Nanobody variants against a RelE/ParE family toxin

Target, a type II toxin-antitoxin system RelE/ParE family toxin: MVVYKTRWFDRWSRKHGLQDLSLCNAVDEMMAGLYDADLGGGLFKKRIAREGQGKRSGFRTLIATNKGNRWIFVFGFPKNQRSNIDKDEQEALKRLASELLSYTDEDLEKAKLEDELIGVNCHEEN

Starting nanobody, numbered sequentially along the chain: QVQLVESGGGLVQPGRSLRLSCAASGYFASLLIMAWYRQAPGKQRELVASISIIGRTKYADSVKGRFTISRDNGKNTVYLQMNSLKPEDTAVYYCNVLGTSYWGQGTQVTVSS

Predicted structure:
């Protein structure tokens, strides 16, 4: 199982203090069937709580996944700024998800070398 | 909300080159799979080229080897370098976020003696 962020999501999550541990916990929940919406094309909506707060006041994230070995955080917004994404945003993100899930191992290595995908460390305990 | 603004069109002689630009703005513009389409008078709009966020490209057969799509993610700008232009390349060229209703207003390219 490998978890990634897009370059955009990495910058956005850092700006909002959304740490890798929270992303890893969200993936664990999704593997257990706990997600907020299946948008099609491997794109899923998942709420992530702010540190010490409930999920109602946290973030909404969009994740591209095959629910197996590939999990890619592609987009997010704070709940207090937006209620949802619009139809064109959803279509753009679904096409991005489809492309990312079609990547070969060679494509993934290229994306990492070019800093378009950043690995999430889900094994750090300190 | 994404906004797209094309530039770089004009009148050129056959065999010459043009470079089109498409500036994207909006708070997630750098996430987008971008495309150039063109529409000649009396014809349907057709895909010319597309480019992914990591630079993976696709081209229509009619432009392969002559046109190059590229992107500068730092400027949220996509380019179409058009070499060896032919009269049949005459069209309005549109920038689009692939699969969406986000379109630019178009830029005219005319290839004529």
């Amino acid at each position: 199982m490998v978890v990634y962020k897009t370059r955009w999501f990495d910058r956005w999550s850092r700006k909002h203090g959304l740490q890798d541990l929270s992303l890893c916990n969200a993936v664990d929940e999704m593997m257990a069937g706990l997600y907020d919406a299946d948008l099609g094309g491997g794109l899923f909506k998942k709420r992530i709580a702010r540190e010490g707060q409930g999920k109602r006041s946290g973030f909404r994230t969009l994740i591209a996944t095959n629910k197996g070995n590939r999990w890619i955080f592609v987009f997010g917004f704070p709940k207090n700024q937006r209620s949802n994404i619009d139809k064109d945003e959803q279509e753009a993100l679904k096409r991005l998800a489809s492309e990312l899930l079609s990547y070969t191992d060679e494509d993934l290595e290229k994306a990492k070398l070019e800093d378009e995908l950043i690995g999430v460390n889900c094994h750090e305990e300190n | 909300q994404v906004q797209l603004v094309e530039s770089g069109g004009g009148l050129v002689q056959p065999g010459r080159s043009l470079r089109l630009s498409c500036a994207a703005s909006g708070y997630f513009a750098s996430l987008l799979i971008m495309a150039w389409y063109r529409q000649a008078p009396g014809k349907q709009r057709e895909l010319v080229a597309s480019i992914s966020i990591i630079g993976r490209t696709k081209y229509a057969d009619s432009v392969k080897g002559r046109f190059t799509i590229s992107r500068d993610n730092g400027k949220n700008t996509v380019y179409l370098q058009m070499n060896s232009l032919k009269p049949e390349d005459t069209a309005v060229y549109y920038c689009n976020v692939l699969g969406t209703s986000y379109w630019g207003q178009g830029t005219q390219v005319t290839v004529s003696s």

All structures and all gains or losses in binding described here are computational predictions, unconfirmed by measurement.

Variant 1. The binder takes phenylalanine in place of Leu32, a CDR1 residue that only grazes the target's Ala92. It ranks level with the starting design, which remains the incumbent. The ring reaches target Ala92 and Leu93, but binder Ile33 and Leu98 lose side-chain contacts with the same helix, perhaps cancelling the gain.

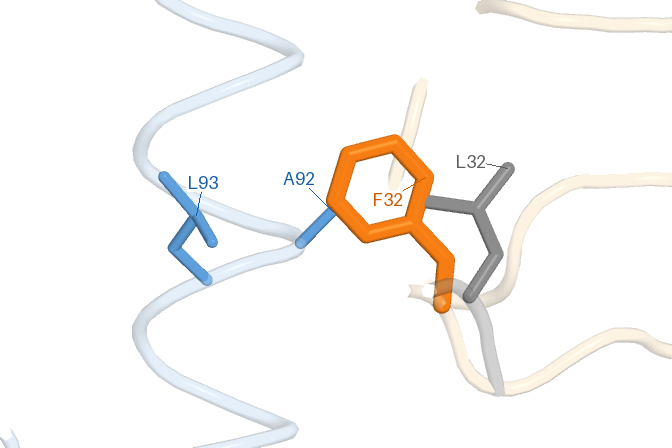
Phenylalanine in place of Leu32 beside Ala92 and Leu93, with the old side chain gray, the new one orange and target residues blue. Only one of the repeated predictions is pictured each time, with dashes for its possible hydrogen bonds; only those that persist from model to model count as bonds in the text.

Variant 2. Proline goes in place of CDR1's Phe28, which rests against the target's Phe75 and Glu89. The variant ranks far lower, and no reliable complex emerges. Proline removes a large hydrophobic side chain and restricts the backbone, either of which could unsettle the loop.

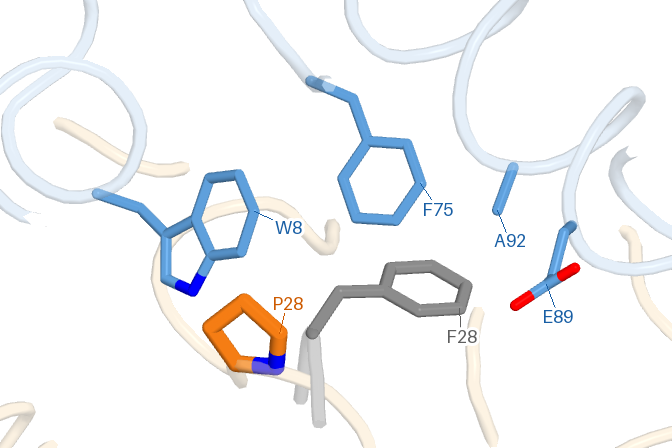
Proline in place of Phe28, with target Trp8, Phe75, Glu89 and Ala92.

Variant 3. CDR1 receives lysine in place of Tyr27, which lies against target Phe75 and hydrogen-bonds through its backbone to target Trp8. This is predicted to diminish binding. The binder's placement becomes uncertain; a flexible, charged chain is probably a poor substitute for a ring on this aromatic patch.

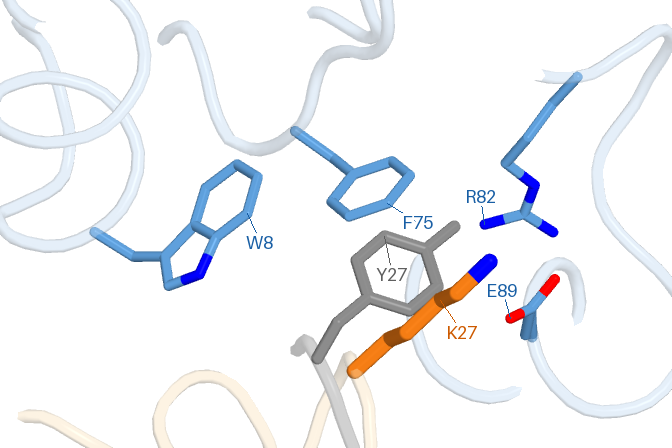
Lysine in place of Tyr27, with target Trp8, Phe75, Arg82 and Glu89.

Variant 4. The change is tyrosine in place of Arg56, a CDR2 residue that touches target Tyr103 and forms a salt bridge with target Asp107. The ranking holds about steady, and the incumbent stays. Tyrosine leans on Asp107 and hydrogen-bonds to it, so a positive charge seems optional here.

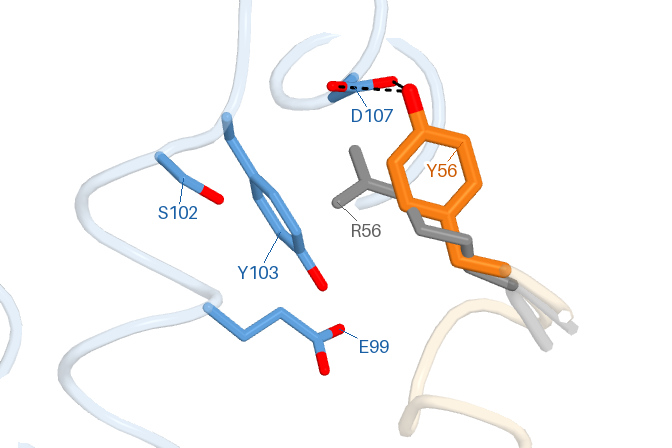
Tyrosine in place of Arg56, with target Tyr103 and Asp107.

Variant 5. Two changes come together: methionine in place of Phe28, which meets target Phe75 and Glu89, and tyrosine in place of CDR2's Ile53, which meets target Leu96. The pair ranks higher and becomes the incumbent. Met28 keeps the old partners and adds Leu93. Tyr53 spans Leu96, Leu100 and Glu116, hydrogen-bonding to Glu116 and, through its backbone, to Glu99. Broader coverage of the target's leucines may explain the gain, though neither change can be credited alone.

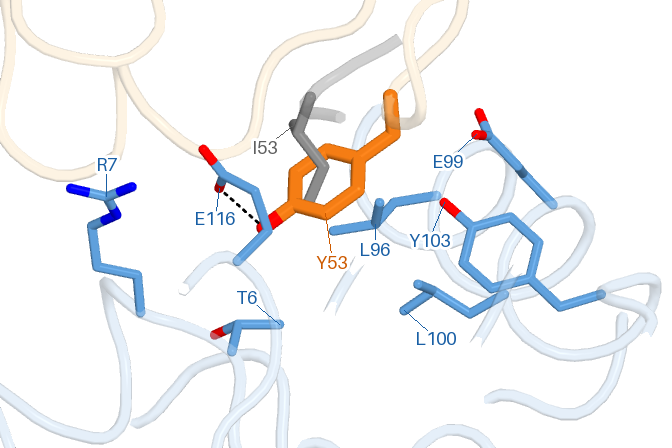
Tyrosine in place of Ile53, with target Leu96, Glu99, Leu100 and Glu116.

Variant 6. Next is tryptophan in place of Tyr53, the binder residue now covering target Leu96, Leu100 and Glu116. The change is predicted to boost binding and is carried forward. Trp53 gives up the hydrogen bond to Glu116 but keeps the other contacts and extends to target Leu117. Hydrophobic area appears to matter more here than tyrosine's hydroxyl.

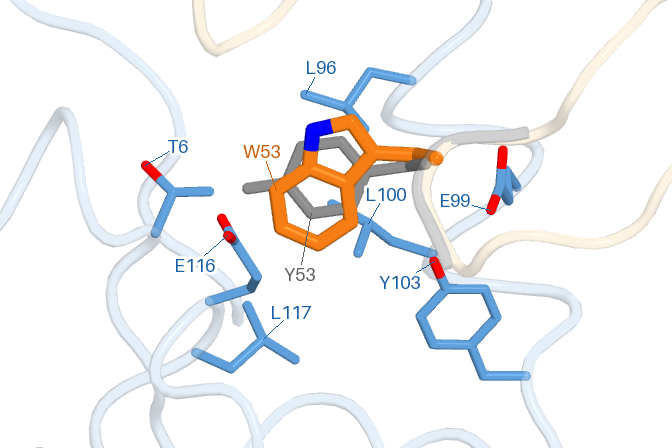
Tryptophan in place of Tyr53, with target Leu96, Leu100, Glu116 and Leu117.

Variant 7. The binder has lysine in place of Trp53, which covers the target's leucine cluster, and arginine in place of CDR3's Ser101, which hydrogen-bonds to target Asp88. It ranks far lower, with no dependable docking. Putting a charge among the leucines is a plausible cause, but the arginine may contribute.

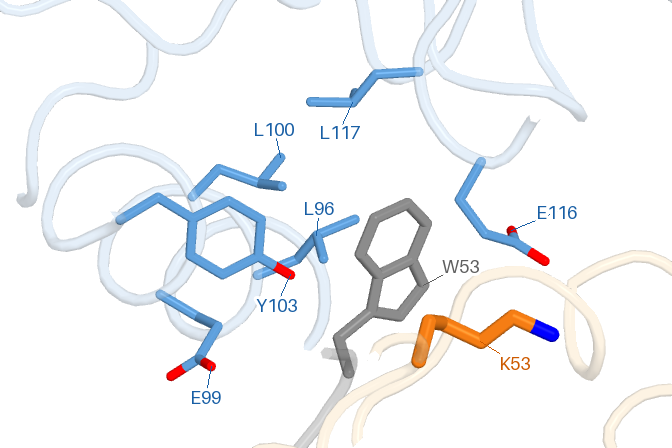
Lysine in place of Trp53, with target Leu96, Leu100 and Leu117.

Variant 8. Phenylalanine in place of Leu32, still only brushing target Ala92, is now tried alongside Met28 and Trp53. This time it is predicted to diminish binding sharply. The ring again reaches Ala92 and Leu93, but binder Trp53 and Ile54 lose backbone hydrogen bonds to target Glu99, and Ile54 also to Tyr103. With the interface more fully occupied, extra bulk may push CDR2 out of position.

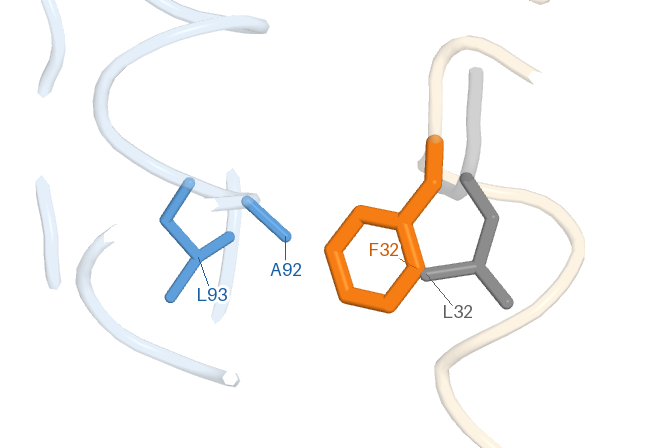
Phenylalanine in place of Leu32, with target Ala92 and Leu93.

Variant 9. CDR2 takes valine in place of Ile54, whose side chain sits against target Tyr103, Lys110 and Ala111. The variant ranks lower. Valine preserves the backbone hydrogen bonds to Glu99, Tyr103 and Lys110 and touches Asp107, but no longer reaches Ala111. Being a carbon shorter, it probably fills the recess less well.

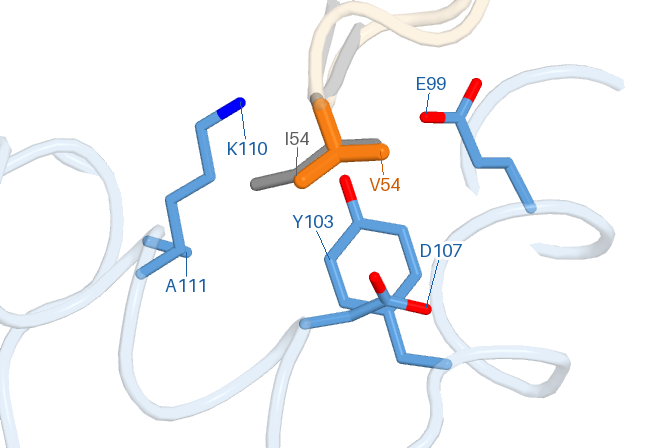
Valine in place of Ile54, with target Tyr103, Asp107, Lys110 and Ala111.

Variant 10. This variant combines threonine in place of Tyr27, which contacts target Trp8 and Phe75, with aspartate in place of CDR3's Tyr102, which contacts target Asp88. It ranks far lower and yields no trustworthy complex. Threonine offers little surface to the aromatic patch, and aspartate could repel Asp88; their effects cannot be separated.

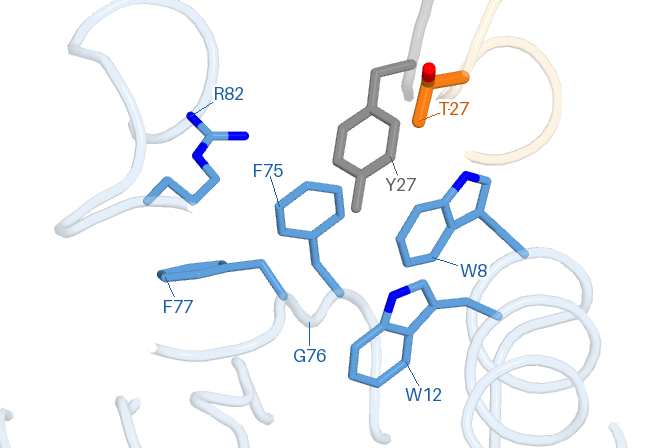
Threonine in place of Tyr27, with target Trp8, Phe75 and Arg82.

Variant 11. Glutamine goes in place of CDR1's Ser30, which skims target Trp8, and arginine in place of CDR3's Gly99, which skims target Glu91 and Arg95. Together they are predicted to diminish binding greatly. The binding mode is unresolved. Both sites may lack room, and the new arginine could also be repelled by Arg95.

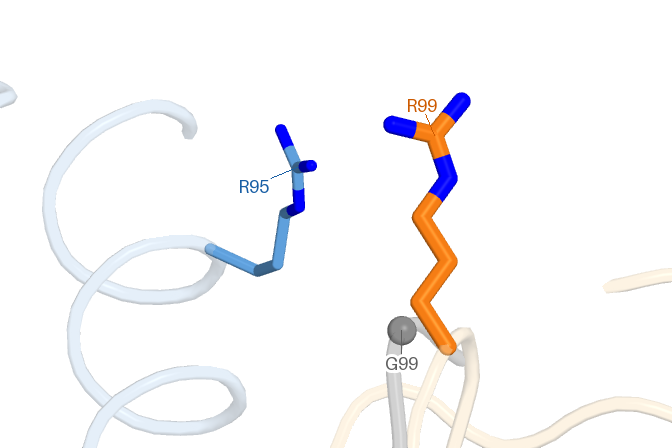
Arginine in place of Gly99, with target Arg95.

Variant 12. CDR3 carries tyrosine in place of Leu98, which lies along target Arg95 and makes a backbone hydrogen bond to it. The result ranks far lower. Tyrosine still touches Arg95, without the hydrogen bond. The rigid ring may fit poorly, but so small a contact difference hardly explains the drop.

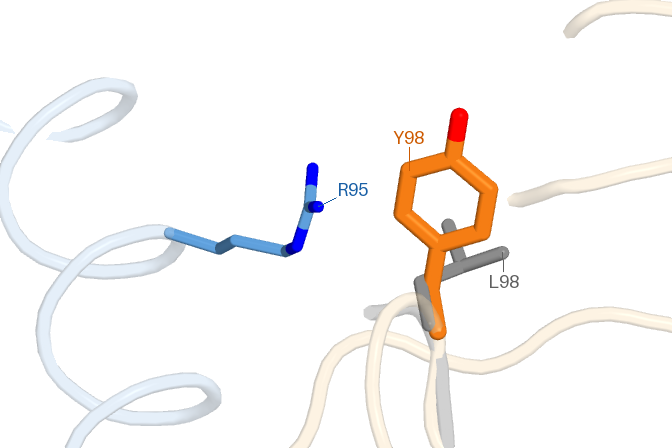
Tyrosine in place of Leu98, with target Arg95.

Variant 13. The changes are serine in place of Ile33 in CDR1 and glycine in place of Leu98 in CDR3, both residues that flank target Arg95. The pair ranks far lower, and the binder cannot be placed with confidence. Together they probably strip away the nonpolar support for that arginine's long stem.

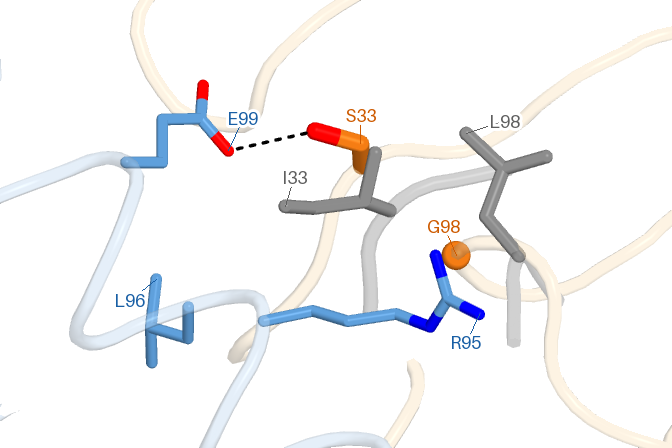
Serine in place of Ile33 and glycine in place of Leu98, with target Arg95, Leu96 and Glu99.

Variant 14. At the base of CDR3 comes isoleucine in place of Val97, which has only marginal contact with target Ala92. A large loss of binding is predicted. Isoleucine is equally marginal, while binder Ile54 loses its backbone hydrogen bond to target Lys110. The contacts leave the size of the effect unexplained.

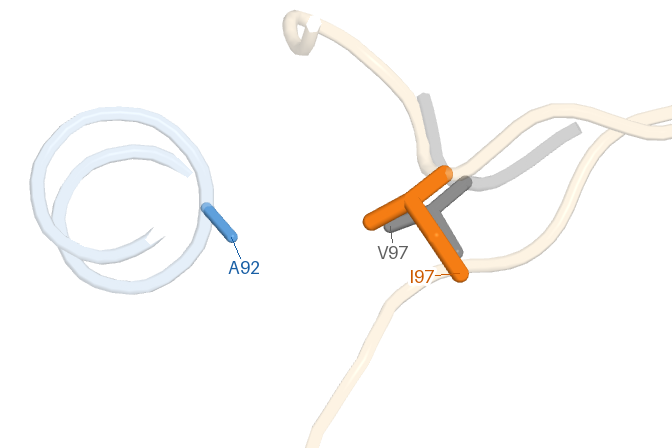
Isoleucine in place of Val97, with target Ala92.

Variant 15. Glycine stands in place of Arg56, the binder's salt-bridge partner for target Asp107. Predicted binding is essentially unchanged, and the incumbent is kept. Glycine makes no lasting contact, reinforcing the inference that this salt bridge adds little.

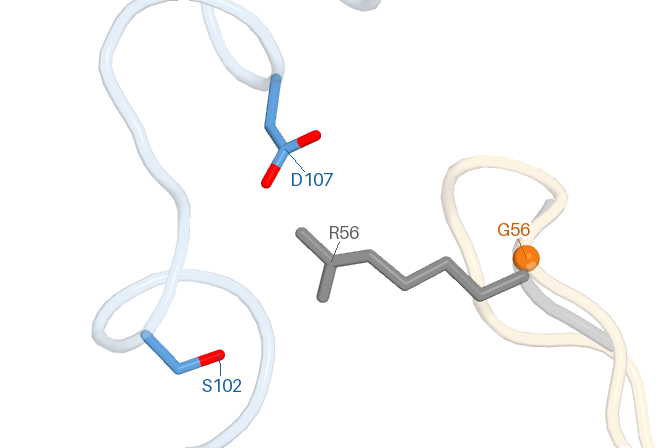
Glycine in place of Arg56, with target Ser102 and Asp107.

Variant 16. CDR3 gets isoleucine in place of Tyr102, which rests on target Asp88. This ranks higher and becomes the incumbent. Ile102 keeps that contact; elsewhere, binder Leu31 gains target Leu93, and framework Asn73 eases away from target Glu116. The binder may seat a little differently, though the local contacts offer no clear reason.

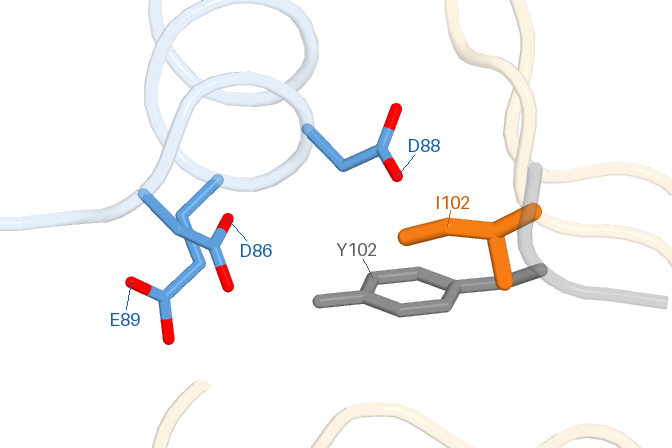
Isoleucine in place of Tyr102, with target Asp86, Asp88 and Glu89.

Variant 17. The binder has valine in place of Ser30, at the fringe of target Trp8. It ranks far lower. Valine presses against Trp8 and binder Leu98 forms a backbone hydrogen bond to target Arg95, but binder Leu31 loses target Leu93. The added bulk may displace CDR1.

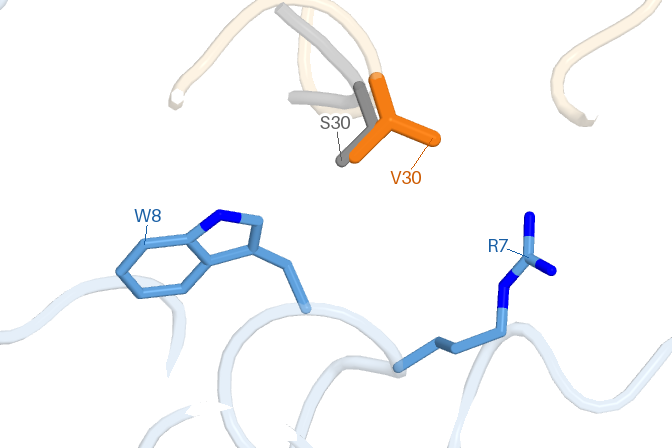
Valine in place of Ser30, with target Arg7 and Trp8.

Variant 18. Tyrosine in place of Arg56, which pairs with target Asp107, is combined with lysine in place of Ser101, which hydrogen-bonds to target Asp88. The variant roughly ties with the incumbent, which stays. Tyr56 hydrogen-bonds to Asp107, while Lys101 finds no stable partner. Binder Tyr27 gains hydrogen bonds to target Arg82 and Glu89, perhaps offsetting those that binder Ser52 and Ile54 lose to target Glu99.

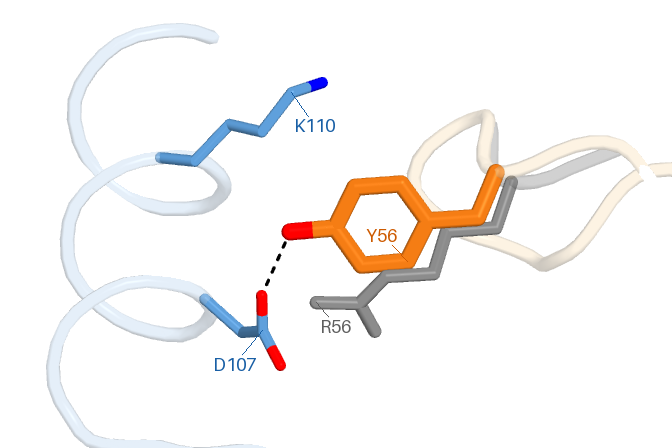
Tyrosine in place of Arg56, with target Asp107 and Lys110.

Variant 19. CDR1 takes asparagine in place of Ser30, which lightly touches target Trp8. The change is predicted to diminish binding. Like valine, asparagine contacts Trp8 more fully while binder Leu31 loses target Leu93, suggesting that size is the difficulty whether the side chain is polar or not.

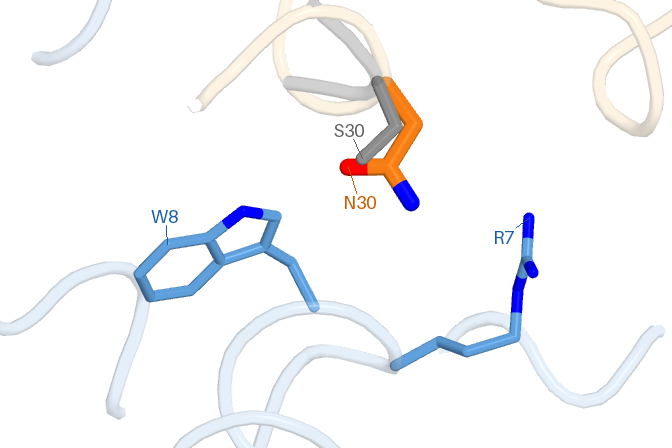
Asparagine in place of Ser30, with target Arg7 and Trp8.

The best design overall is variant 16, which carries Met28, Trp53 and Ile102. It ranks far higher than the start, and its interface is predicted with confidence.

Final sequence: QVQLVESGGGLVQPGRSLRLSCAASGYMASLLIMAWYRQAPGKQRELVASISWIGRTKYADSVKGRFTISRDNGKNTVYLQMNSLKPEDTAVYYCNVLGTSIWGQGTQVTVSS

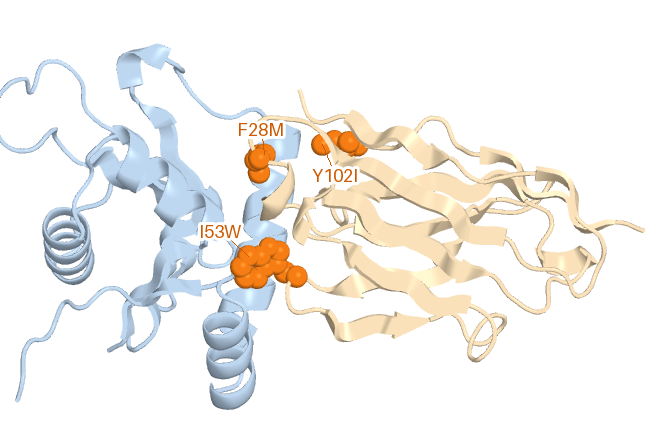
The final complex, with the target pale blue, the binder pale orange and side chains that differ from the start as orange spheres.

The predictions favor a binder that covers two hydrophobic regions of this target. In CDR1, aromatic Tyr27 and nonpolar Met28 and Leu31 cover the patch around target Trp8, Phe75 and Leu93. In CDR2, position 53 does best with a large aromatic over target Leu96, Leu100 and Leu117, while position 54 prefers isoleucine to valine beside target Tyr103 and Ala111. Hydrogen bonds from CDR2 to target Glu99 accompany this fit. Aliphatic binder residues at 33 and 98 support target Arg95, and position 102 prefers isoleucine to tyrosine against target Asp88. Binder position 56 is permissive, and the hydrogen bonds from Ser101 seem replaceable.

The predictions argue against proline at binder position 28, lysine at 27 and, less certainly, lysine at 53. They also disfavor enlarging Ser30, Val97 or Leu98, or Leu32 once Met28 and Trp53 are present: an added local contact can come at the expense of the fit elsewhere.